# Designing a nanobody against RNA polymerase sigma-70

The target is RNA polymerase subunit sigma-70, or possibly one domain of it, from a family that directs bacterial RNA polymerase to promoters. The binding site spans helices and a short loop, mixing hydrophobic and charged side chains.

Target sequence: MTTDADIIRRSSESPRAFTELYDKYARMVFRYAARRAGDSAAEDVMAETFLVAFERRDSFDLTWDDARPWLFGIATNLLRKHHRTEAKLLRVLAKSSGRDSYADSTDRIAEQVDAAAATSAMAVALRKLSAADRECILLYAWAELSYEGIAEATKVPIGTVRSRLNRARRILKDAAGPFRHNTEEADHGRAEATA

Starting nanobody: QVQLQESGGGLVQPGGSLRLSCAASGFTIGIFHMSWVRQAPGEGREWVSTIRAFGDSTYYADSVEGRFTIARDNVKNTLYLLMDSLKSDDTAVYYCARLEGGYGDILADYWGQGTQVTVSS

Numbering is sequential along each chain rather than by an antibody scheme. All structures and outcomes here are computed, and none has been checked by experiment. Each design modifies the best design so far, beginning with the starting nanobody.

## R52->F

Q: What happens when R52->F puts an aromatic ring in CDR2?

A: Predicted affinity is far lower. The arginine forms a salt bridge with target E144 and rests against target W142, whereas the variant cannot be placed reliably. Losing the positive charge is a plausible cause. R52 stays.

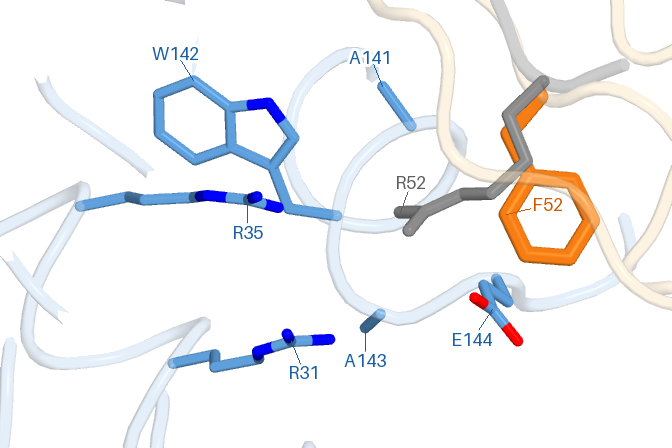
R52->F near target R35, W142 and E144, with the old side chain gray, the new one orange and target residues blue. Only one of the repeated predictions is pictured each time, with dashes for its possible hydrogen bonds; the description keeps to bonds found in a majority of the models.

## I51->L

Q: How does I51->L, next door in CDR2, affect the complex?

A: It is predicted to be beneficial and is carried forward. Neither side chain makes steady contact with the target. The nanobody shifts and its Y103 stops packing against target E144, but these contacts do not explain the gain.

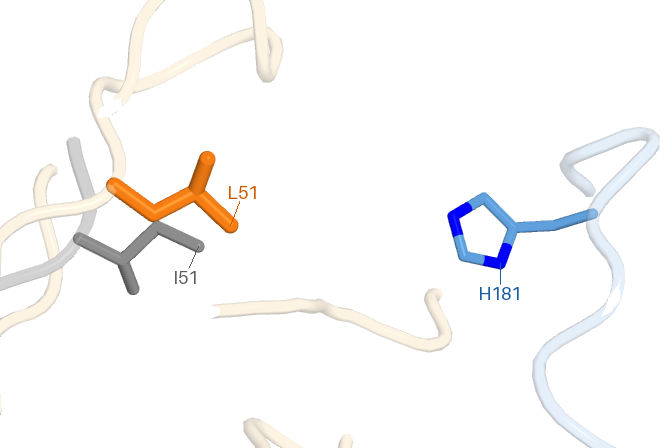
I51->L, shown with target H181.

## F32->Y and Y103->P

Q: What follows from pairing F32->Y in CDR1 with Y103->P in CDR3?

A: The pair is predicted to stabilize the complex, and both changes are kept. Either ring at position 32 lies against target R169. Proline settles against target E144, which Y103 only grazes. That closer fit may help, though this design cannot separate the two changes.

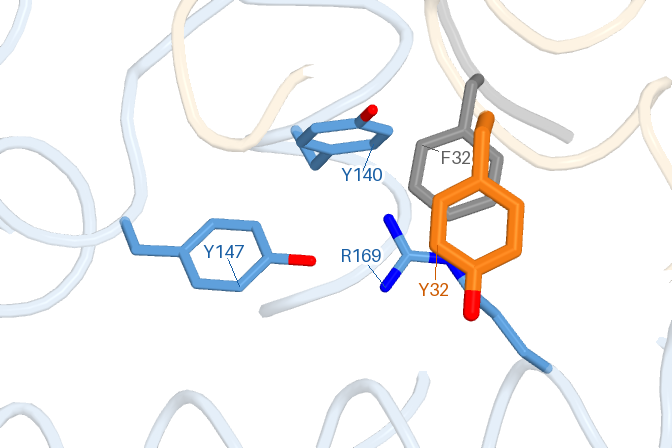
F32->Y beside target Y140, Y147 and R169.

## E100->W

Q: How does the design fare with E100->W in CDR3?

A: The predicted loss is large, so E100 stays. Glutamate forms a salt bridge with target R162 and meets target Y147 through packing and a backbone hydrogen bond. The variant has no dependable modeled arrangement; perhaps the bulky indole does not fit.

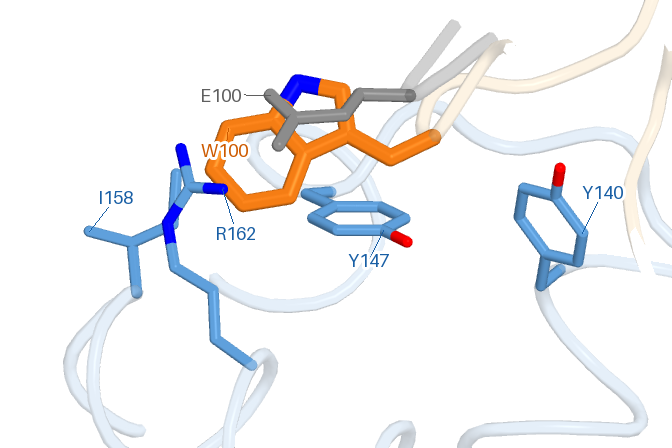
E100->W, overlaid on the earlier design's pose, near target Y147 and R162.

## Y32->V

Q: What does Y32->V do in CDR1?

A: It is predicted to destabilize the complex greatly. Valine still touches target R169, but probably cannot match a flat ring's support for arginine. As the nanobody moves, its D109 gains a hydrogen bond to target Y147, while its R98 approaches the similarly charged target R169. Y32 is retained.

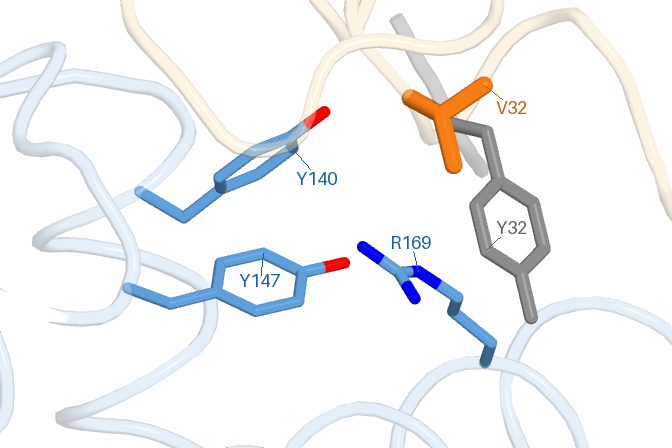
Y32->V with target Y140, Y147 and R169.

## Y59->L

Q: What is the effect of Y59->L in CDR2?

A: Predicted affinity is lower, and Y59 stays. Tyrosine leans on target E144 and hydrogen-bonds to it. Leucine has no hydroxyl and makes no lasting target contact, suggesting that this polar link is useful.

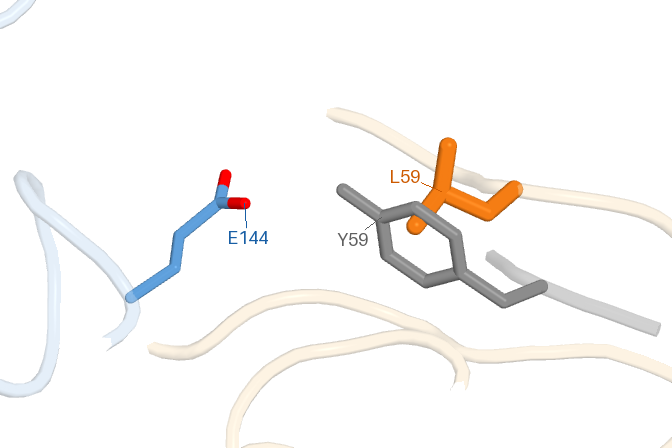
Y59->L beside target E144.

## I31->L and R52->K

Q: How do I31->L in CDR1 and R52->K in CDR2 perform together?

A: They give a predicted gain, and both are carried forward. Leucine preserves the contacts with target R169 and trades target K173 for the more hydrophobic L172 and A176. Lysine keeps the salt bridge to target E144 and adds a hydrogen bond to the backbone of target A141, despite lying near the target's positive R35. Either change, or both, could be responsible.

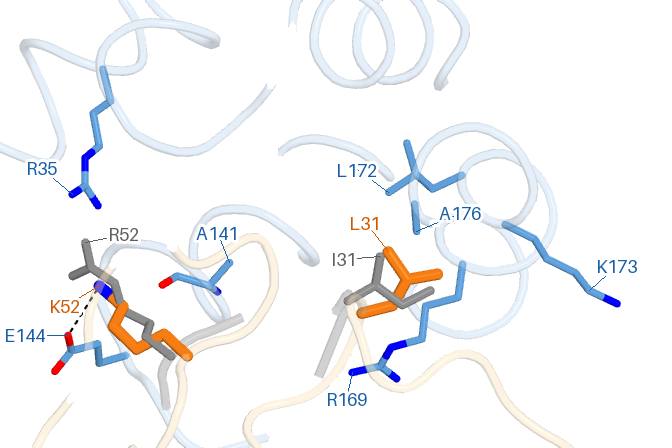
I31->L and R52->K among target A141, E144, R169, L172 and A176.

## G101->S

Q: What comes of adding a small CDR3 side chain with G101->S?

A: The change is predicted to be neutral and is not kept. Glycine only brushes target Y140 and S146, and serine adds just a glancing contact with target L145. Binder Y59 stops packing against target E144, at no evident cost.

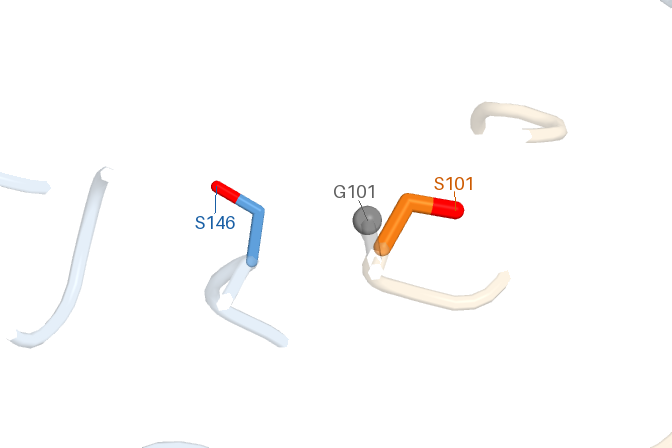
G101->S next to target S146.

## Y32->F and L99->M

Q: Where do Y32->F and the CDR3 change L99->M leave the design?

A: Predicted affinity is about the same, so neither is adopted. Phenylalanine still lies against target R169. Position 99 hydrogen-bonds to target Y140 through its backbone, which methionine also supplies.

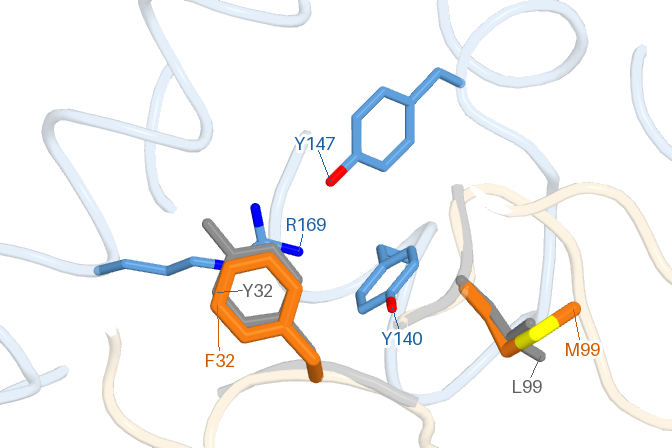
Y32->F and L99->M near target Y140, Y147 and R169.

## L31->Y and H33->M

Q: What results from L31->Y with H33->M, both in CDR1?

A: The pair is predicted to be deleterious and is dropped. Tyrosine reaches target F179 and the backbone of target G177. Methionine, however, lacks histidine's hydrogen bond to the backbone of target Y140 and its contact with target A141. Binder L99 also loses its bond to target Y140. These losses may outweigh the new contacts.

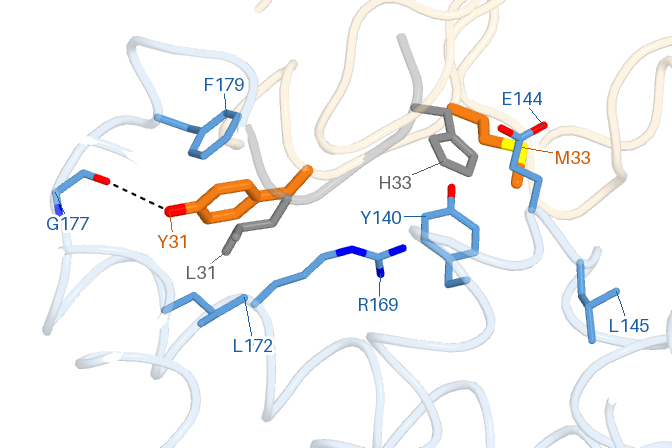
L31->Y and H33->M with target Y140, R169, G177 and F179.

## E100->Y

Q: How does E100->Y compare with the best design so far?

A: It is predicted to be neutral, and E100 remains. Tyrosine gives up the salt bridge to target R162 but preserves the packing and backbone hydrogen bond with target Y147. The charge therefore seems dispensable, pointing to size or shape as tryptophan's problem.

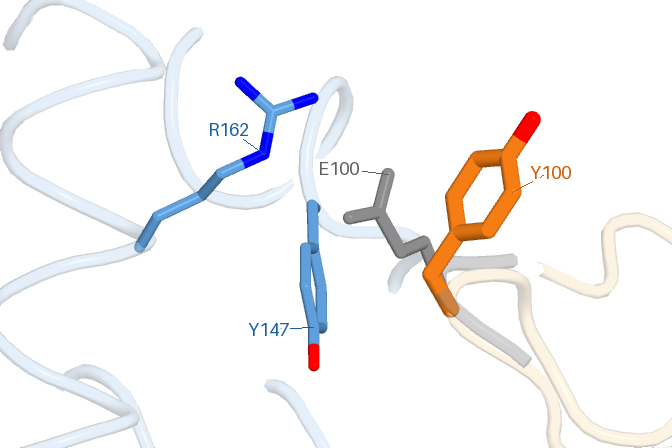
E100->Y beside target Y147 and R162.

## L51->I and L99->Y

Q: What happens when L51->I accompanies L99->Y?

A: A large predicted loss follows, and both are discarded. Position 51 still lacks steady target contact, and position 99 keeps its backbone bond to target Y140. Binder K52, though, loses its hydrogen bond to target A141. Undoing the earlier change at 51, adding bulk at 99, or both may disturb the fit.

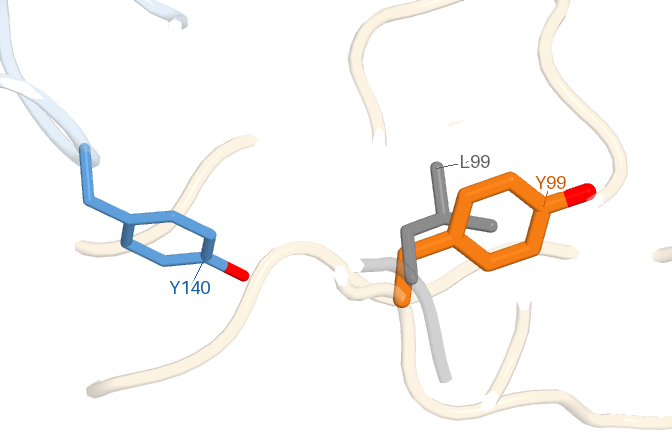
L99->Y next to target Y140.

## F54->S

Q: How does the complex respond to F54->S in CDR2?

A: Predicted affinity is much lower. Phenylalanine sits in a hydrophobic patch formed by target M122, L126, I137, A141, W142 and L172. Small, polar serine reaches only W142, and binder H33 and K52 lose their contacts with target A141. A new hydrogen bond from binder S57 to target E144 apparently cannot compensate. F54, a likely anchor, stays.

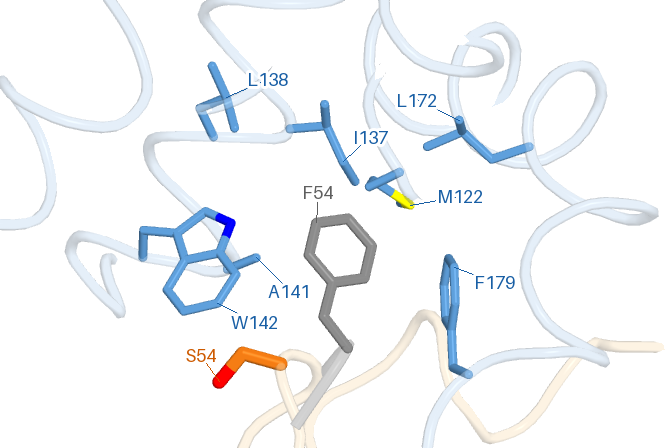
F54->S among target M122, I137, A141, W142 and L172.

## Y32->F

Q: What does Y32->F do by itself?

A: Predicted affinity is essentially unchanged, and Y32 stays. Both rings rest against target R169, so the hydroxyl seems unnecessary. This hints that Y103->P drove the earlier paired gain, although the surrounding sequence has since changed.

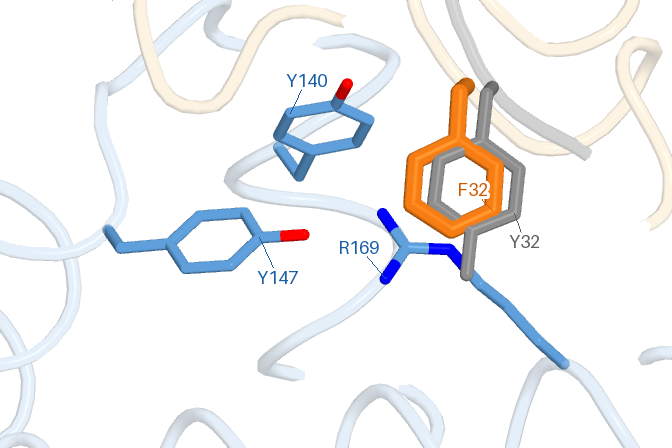
Y32->F with target Y140, Y147 and R169.

## G55->A and G101->F

Q: What follows when G55->A and G101->F replace glycines in CDR2 and CDR3?

A: Together they are predicted to destabilize the complex strongly, so both glycines stay. Alanine skims target H181, phenylalanine presses against target S146, and binder E100 loses its backbone bond to target Y147. Added bulk or reduced flexibility may distort either loop.

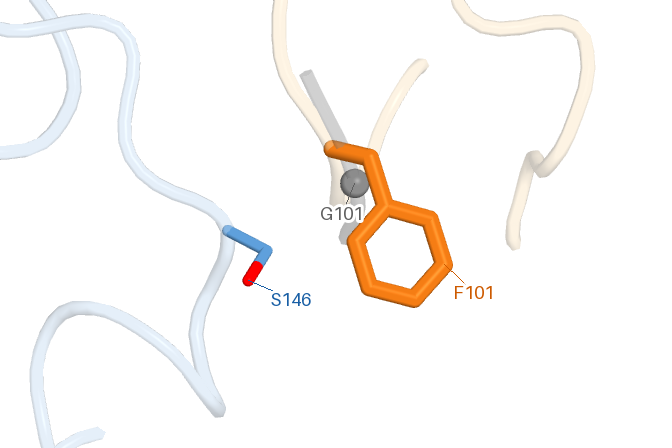
G101->F beside target S146.

## T58->Q

Q: What is the outcome of T58->Q in CDR2?

A: It is predicted to be neutral and is not adopted. Threonine makes no consistent target contact and glutamine scarcely reaches target H181, suggesting a peripheral position.

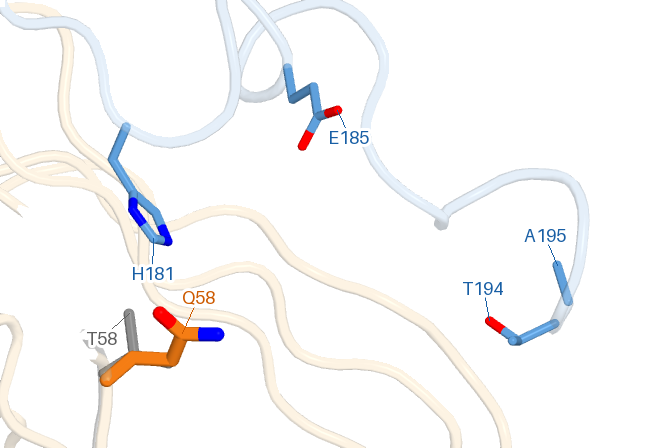
T58->Q with target H181, E185, T194 and A195.

## Y32->L and H33->N

Q: How do the neighboring changes Y32->L and H33->N fare?

A: They are predicted to be highly deleterious and are dropped. Leucine still meets target R169, but without a ring. Asparagine stays against target Y140, yet loses histidine's bond to that residue's backbone and its contact with target A141. Both changes could contribute.

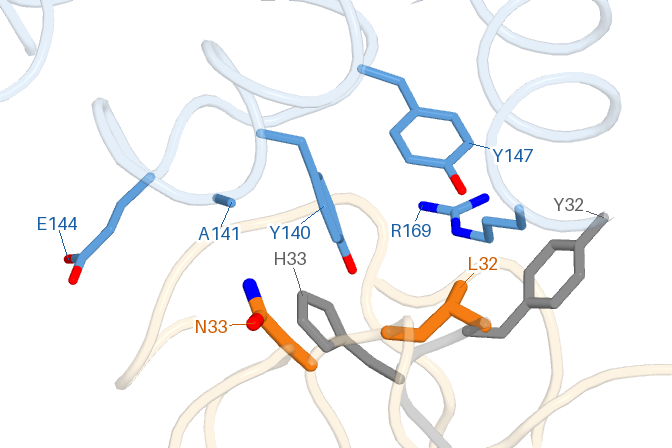
Y32->L and H33->N near target Y140, A141 and R169.

## T28->N and L31->D

Q: What do T28->N and L31->D do in CDR1?

A: They bring a large predicted loss, and neither is kept. Threonine only grazes target K173 and A176, while leucine nestles against target R169, L172 and A176. The variant's placement is too uncertain to assign contacts. Charged aspartate probably suits this partly hydrophobic surface poorly, though its effect is not isolated.

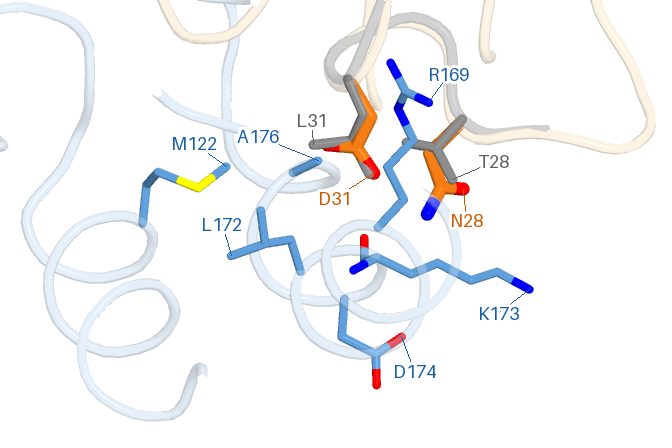
T28->N and L31->D, overlaid on the earlier design's pose, near target R169, L172, K173 and A176.

## What the target wants from a binder

The best design overall carries I31->L, F32->Y, I51->L, R52->K and Y103->P. Its predicted affinity is far higher than the starting nanobody's, and its interface is modeled with confidence.

Final sequence: QVQLQESGGGLVQPGGSLRLSCAASGFTIGLYHMSWVRQAPGEGREWVSTLKAFGDSTYYADSVEGRFTIARDNVKNTLYLLMDSLKSDDTAVYYCARLEGGPGDILADYWGQGTQVTVSS

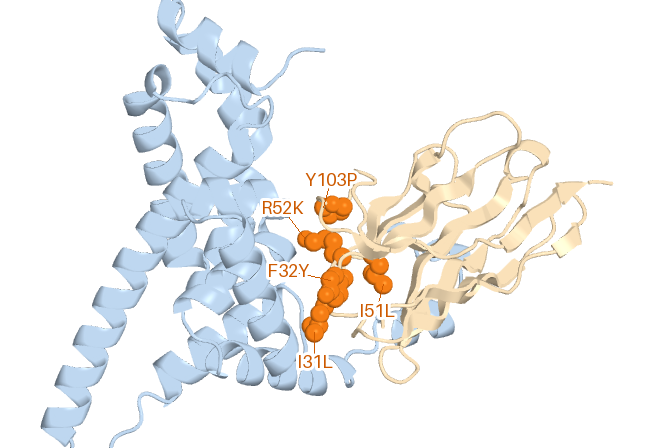
The final complex, with the target pale blue, the binder pale orange and side chains that differ from the start as orange spheres.

In CDR2, the predictions favor a large hydrophobic F54 in the patch around target I137 and W142, with positive K52 and hydrogen-bonding Y59 facing target E144. Leucine is preferred at 51, for reasons the contacts do not reveal.

In CDR1, they favor hydrophobic L31 against target L172 and A176, an aromatic ring at 32 against target R169, and H33 bonded to target Y140. In CDR3, backbone bonds from positions 99 and 100 to target Y140 and Y147 appear more useful than the charge at 100, while P103 adds packing against target E144.

The predictions argue against phenylalanine at 52, serine at 54, leucine at 59, tryptophan at 100 and removing the ring at 32. Paired changes also suggest, less firmly, avoiding aspartate or tyrosine at 31, replacements for H33, and bulky rings at 99 or 101.